User: The target is a CENP-V/GFA domain-containing protein from Alphaproteobacteria, possibly just one domain of it. Where does this nanobody meet it?

Target: MTTRTGGCRCGDIRYELSSPPMFHIACHCRDCQYVAGGSPNLTMVFPANALTVTRGEPRVFKARETSGGSYFCGTCGVHVFSRPDENRDMVAIKVGGLDDAADFKVQADMWMASAPPWHRPHDGAMQFERNPPG

Starting nanobody: QVQLQESGGGLVQPGGSLRLSCAASGFTVRNNQMYWVRQAPGEGREWVSVIEPGDGTTYYADSVKGRFTIARDNVKNTLYLLMDSLKSDDTAVYYCAAFIVDPRRGSFRLHWGQGTQVTVSS

Advisor: The site includes target residues S18 to F23, N49, D89 and a largely nonpolar patch around M126 and F128. The binder's framework W47 lies by target N49, CDR2 meets target P20, and CDR3 covers the patch. Numbering is sequential along each chain, with no antibody scheme. Every structure and outcome here is computed, and none is measured.

User: Each mutant is compared with the template, the best design so far. What do the binder replacements Q33P and S107T do?

Advisor: Together they are predicted to be deleterious. Q33 in CDR1 grazes target P21 and M22, while S107 in CDR3 has no consistent partner. The mutant cannot be placed reliably. Proline may distort CDR1, but neither replacement is isolated.

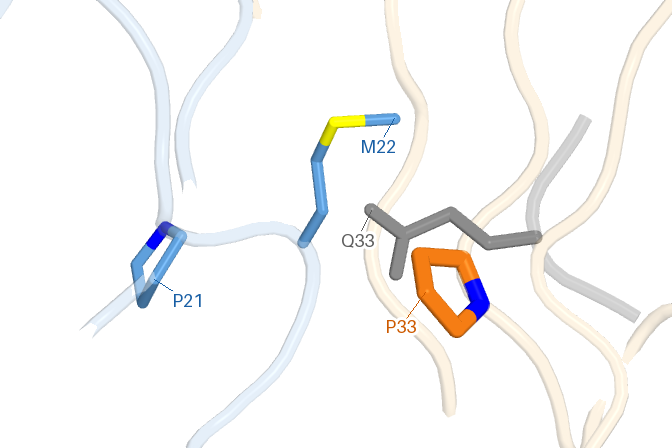
Q33P, with the old side chain gray, the new one orange, and target P21 and M22 blue. Only one of the repeated predictions is pictured each time, with dashes for its possible hydrogen bonds; the discussion ignores those that don't recur across predictions.

User: What about P103M with R109H in CDR3?

Advisor: Predicted affinity is lower. In the template, P103 rests against target M126 and F128, and R109 hydrogen-bonds to the backbone of target G134. Losing proline's rigidity or arginine's reach could matter, but the mutant's position is uncertain.

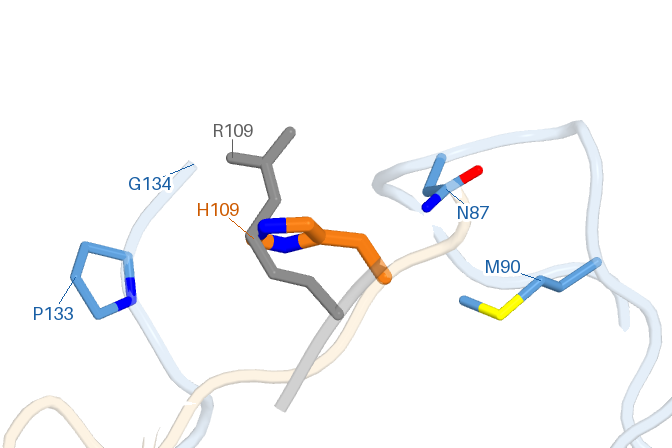
R109H near target N87, M90, P133 and G134.

User: And Y59K with G106H?

Advisor: The modelled interaction gets weaker. Y59 in CDR2 lies against target T2 and P20, and G106 in CDR3 skims target P132 and P133. No dependable arrangement emerges for the mutant. Trading a ring for a charge may hurt, as may losing glycine's flexibility.

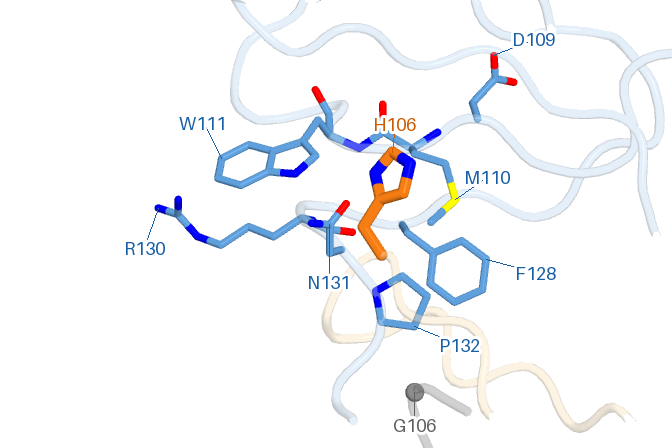
G106H laid onto the template's pose, near target M110, W111, F128 and P132.

User: How about Y59F with D102S?

Advisor: Predicted affinity is much higher, and this mutant becomes the template. F59 keeps target P20 and exchanges T2 for M1. In CDR3, D102 has no stable contact, whereas S102 brushes target M126. Binder E46, W47 and F108 gain target N49, P47 and Q107, respectively. Meanwhile, W47 loses its hydrogen bond to target S18, and binder F99 and V101 leave target M22 and F23, respectively. Shedding a hydroxyl and a charge may suit these nonpolar surroundings, but the credit belongs to the pair.

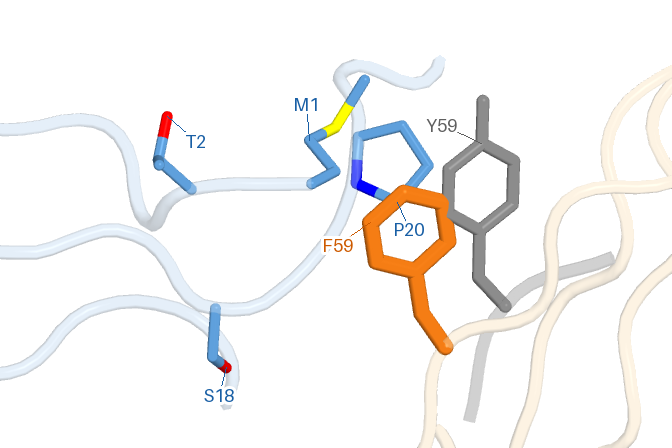
Y59F beside target M1, T2, S18 and P20.

User: What happens with F59Y and F108Y?

Advisor: The pair is predicted to be strongly deleterious. Template F59 contacts target M1 and P20, while F108 in CDR3 nestles among target F23, I25, Q107, A108, M110, M126, F128 and P132. Each ring gains a hydroxyl, and the mutant has no trustworthy placement.

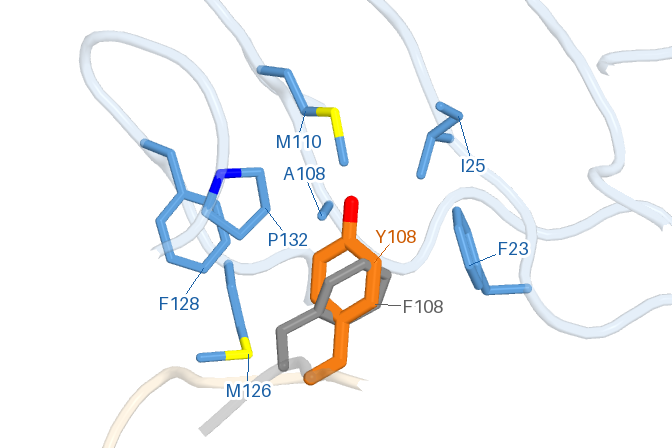
F108Y laid onto the template's pose, among target F23, I25, M110 and F128.

User: And F108Y alone?

Advisor: Predicted affinity is again much lower, and the pose is unresolved. The mostly nonpolar pocket around binder F108 probably cannot accommodate a buried hydroxyl. This replacement suffices for a large loss, so the preceding pair says little about F59Y.

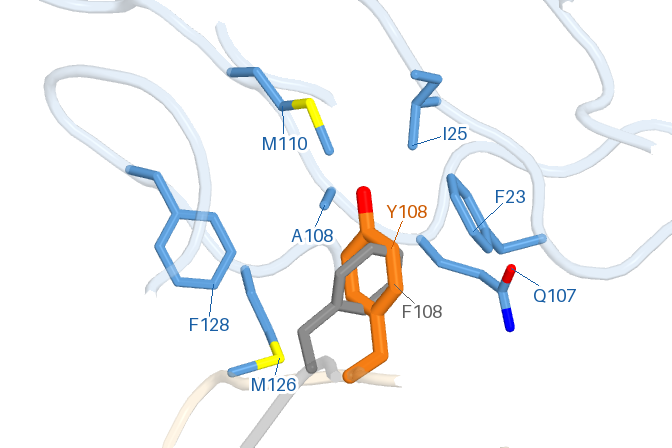
F108Y overlaid on the template's pose, with target F23, Q107, M126 and F128.

User: What does E52Y with F108V do?

Advisor: It makes the modelled interaction far weaker. In the template, E52 in CDR2 leans on target P20 and F108 fills its pocket. Valine probably leaves space unfilled, though the new contacts are uncertain and E52Y may contribute.

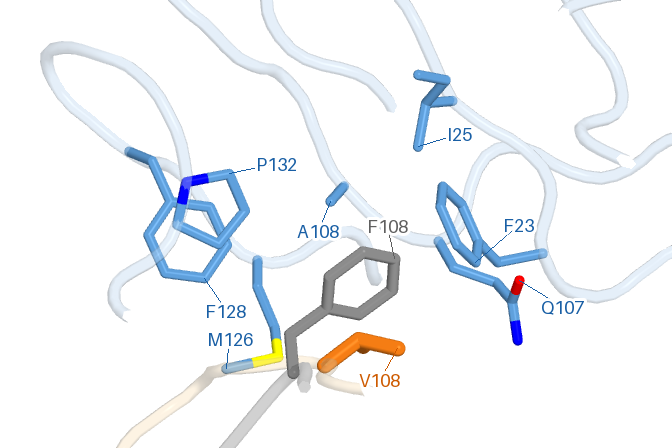
F108V laid onto the template's pose, near target F23, I25, M126 and F128.

User: What about F108I?

Advisor: It is predicted to be strongly deleterious. Isoleucine keeps target F23, M126 and F128 but loses the rest of the pocket, although binder F99 regains target M22. Being hydrophobic seems insufficient without the ring's size and flat shape.

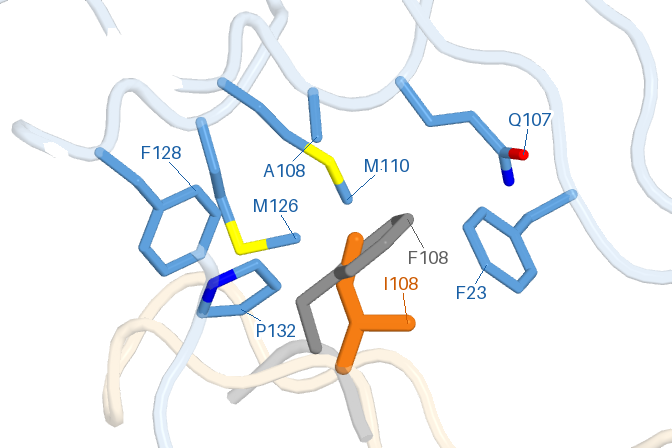
F108I among target F23, M110, M126, F128 and P132.

User: And its neighbour, with S107M?

Advisor: Predicted affinity is far lower. A faint contact with target M126 gives way to one with P132. Binder F99, V101 and P103 gain contacts, but E46 loses target N49 and F108 loses target Q107. The long side chain may shift the loop, though these contacts hardly explain so large a drop.

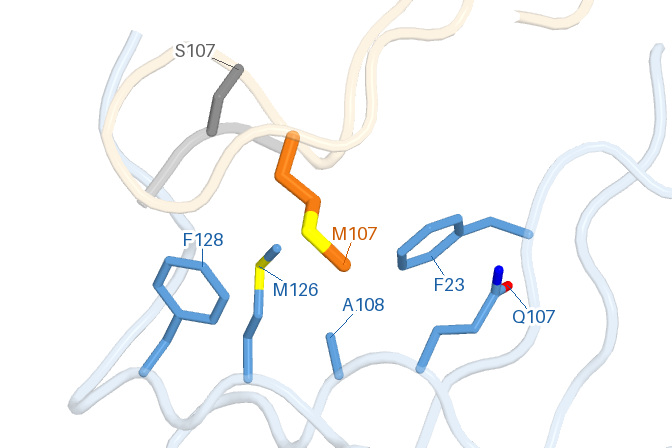
S107M near target F23, Q107 and M126, with the old binder laid onto the new pose.

User: How does F99W in CDR3 fare?

Advisor: The modelled interaction gets weaker. Tryptophan keeps target F23 and adds a hydrogen bond to the backbone of target M22, but binder E46 loses target N49. The larger ring may nudge the binder enough to outweigh that bond.

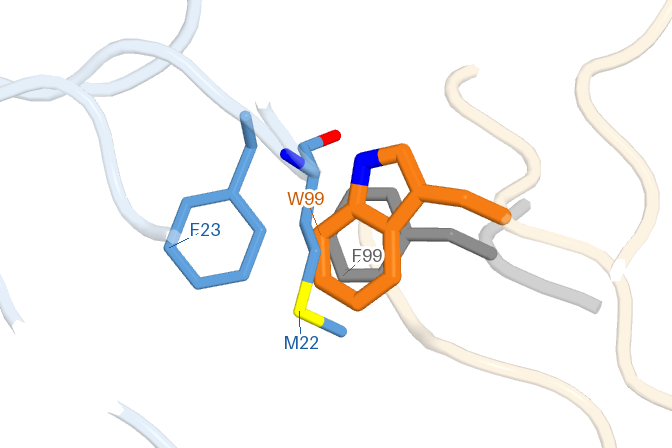
F99W beside target M22 and F23.

User: And F99P?

Advisor: It is predicted to be beneficial, and joins Y59F and D102S in the template. Proline contacts both target M22 and F23, where phenylalanine meets only F23. Binder Y35 gains a hydrogen bond to the backbone of target P20, and binder V101 gains target F23 and Q107. A compact, rigid residue may let the surfaces settle closer, which also fits the tryptophan result.

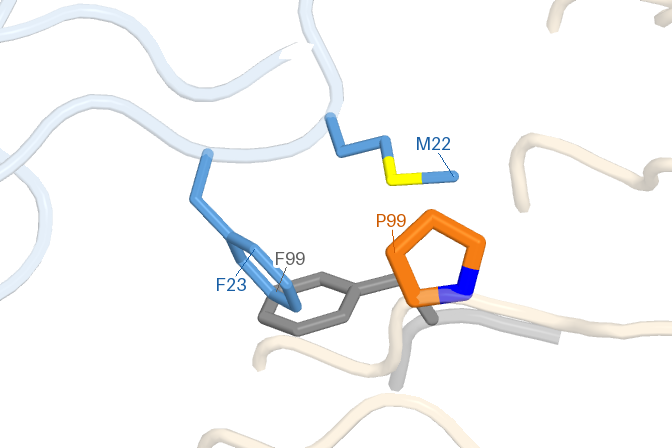
F99P beside target M22 and F23.

User: What about P103V with S107T?

Advisor: The pair is predicted to be neutral, so the template stays. Valine sits more fully against target M126 than proline does, while threonine, like serine, only grazes it. The added contact brings no evident benefit.

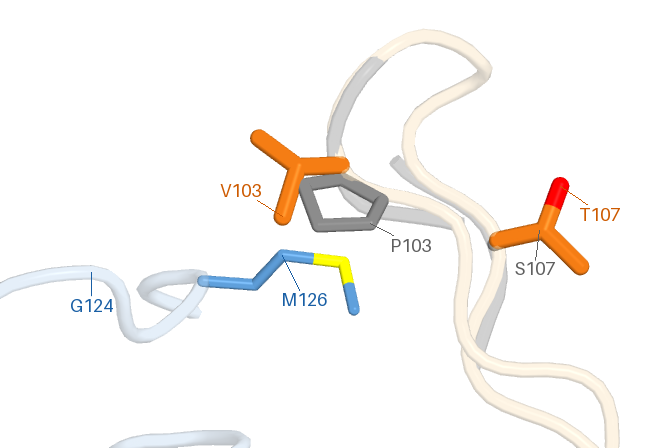
P103V and S107T near target G124 and M126.

User: What does F108V do alone on this template?

Advisor: Predicted affinity is lower. Valine retains target F23, A108, M126 and F128 but loses I25, Q107 and P132, again suggesting an underfilled pocket.

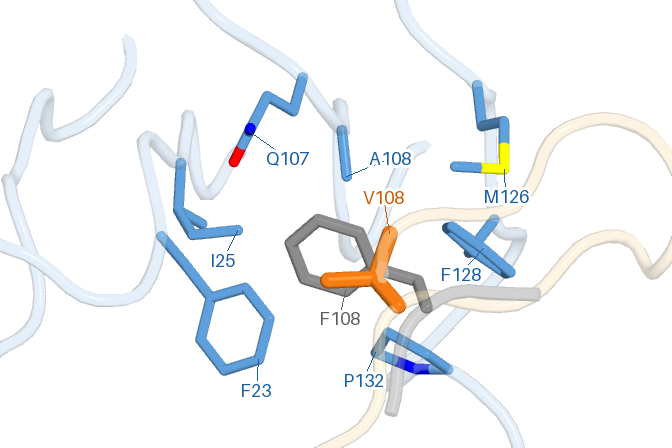
F108V among target F23, I25, Q107, F128 and P132.

User: How about Y35T in CDR1?

Advisor: The modelled interaction is about as strong, and the template keeps Y35. Tyrosine hydrogen-bonds to the backbone of target P20 and touches target M22, whereas threonine makes no lasting contact. That bond therefore seems unlikely to explain the gain from F99P alone.

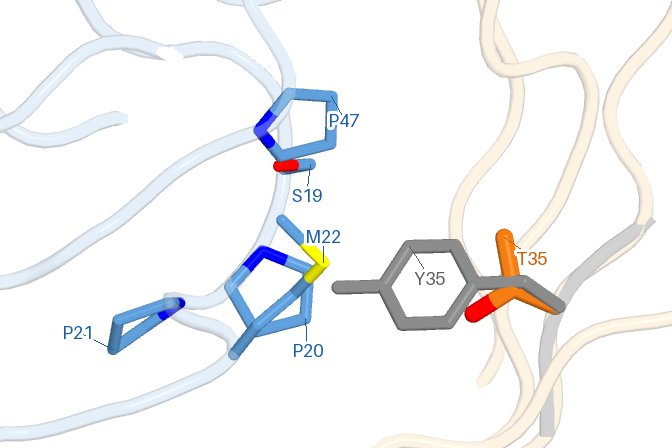
Y35T near target P20, P21, M22 and P47.

User: And L110V in CDR3?

Advisor: It is predicted to be neutral and is not carried forward. Leucine reaches target M22, F23 and M90, while the shorter valine keeps only F23. The extra reach appears dispensable.

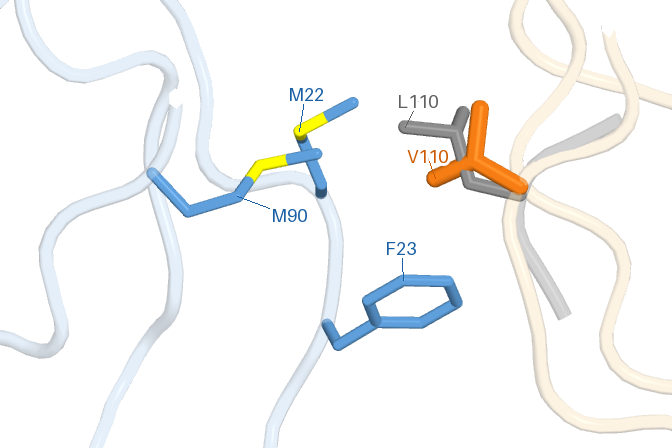
L110V beside target M22, F23 and M90.

User: What happens with S107V?

Advisor: Predicted affinity hardly changes, so serine stays. Both side chains just brush target M126. Compact residues may fit here more easily than methionine, although that result comes from an earlier template.

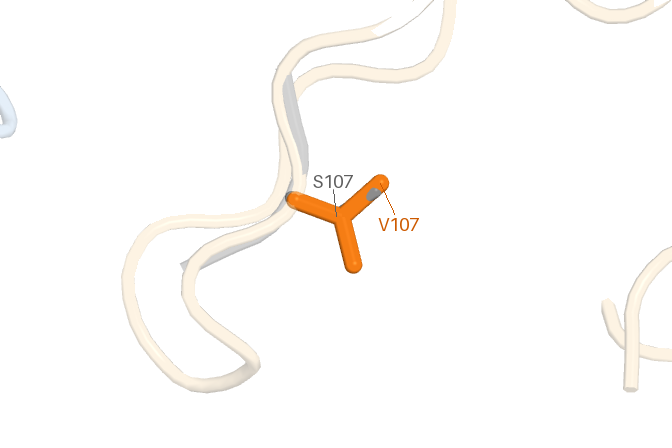
S107V, with no target residue close enough to be drawn.

User: And S102N?

Advisor: This replacement is predicted to be neutral, leaving the template as it is. Serine and asparagine both skim target M126, suggesting that either uncharged polar residue will do.

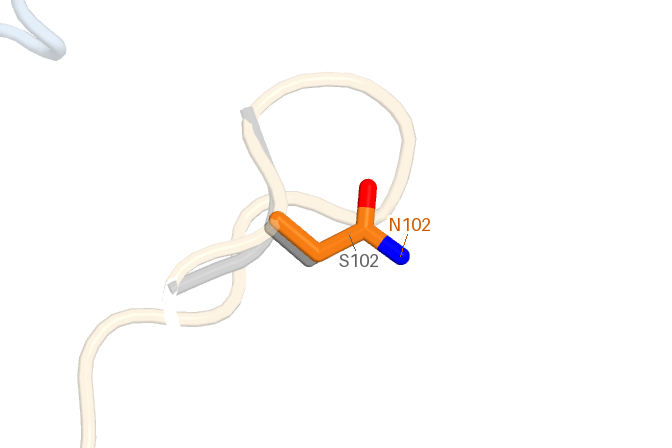
S102N, with no target residue near enough to show.

User: What about Q33Y?

Advisor: Predicted affinity is about the same, and Q33 remains. Its hydrogen bond to the backbone of target P21 gives way to tyrosine lying against target P20, which binder E52 no longer contacts. The gain and losses may cancel.

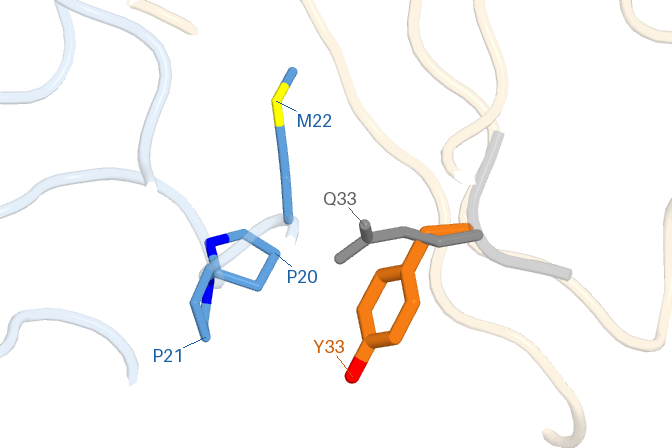
Q33Y beside target P20, P21 and M22.

User: Which design is best overall?

Advisor: The template carrying Y59F, D102S and F99P has much higher predicted affinity than the start, and its interface is modelled with confidence.

Final nanobody: QVQLQESGGGLVQPGGSLRLSCAASGFTVRNNQMYWVRQAPGEGREWVSVIEPGDGTTFYADSVKGRFTIARDNVKNTLYLLMDSLKSDDTAVYYCAAPIVSPRRGSFRLHWGQGTQVTVSS

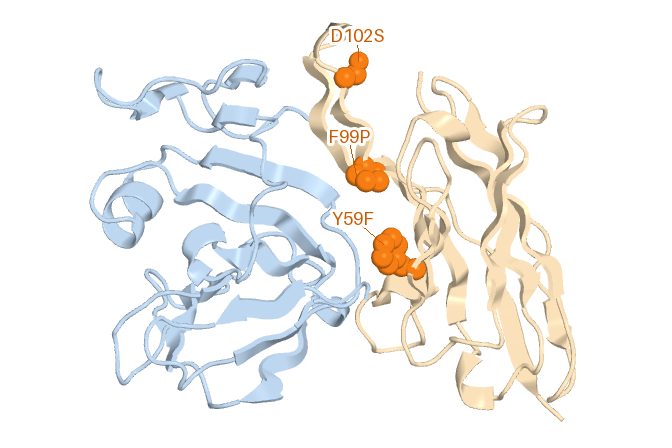
The final complex, with the target pale blue, the binder pale orange, and the side chains from Y59F, F99P and D102S as orange spheres.

User: What does this target want from a binder?

Advisor: The predictions favor a closely fitted, mostly nonpolar interface. The clearest preference is phenylalanine at binder position 108, in the pocket lined by target F23, I25, M126 and F128. At binder 99, they favor proline over large aromatics against target M22 and F23. They also favor F59, beside target P20, together with an uncharged residue at binder 102. Binder W47 by target N49 and binder V101 by target F23 support the interface, though neither is varied.

Binder positions 33, 35 and 110 each tolerate a replacement that changes their contacts, and 107 accepts compact side chains. The predictions argue against a hydroxyl or a smaller aliphatic residue at 108, tryptophan at 99 and methionine at 107. Overall, they appear to favor good fit over an extra hydrogen bond.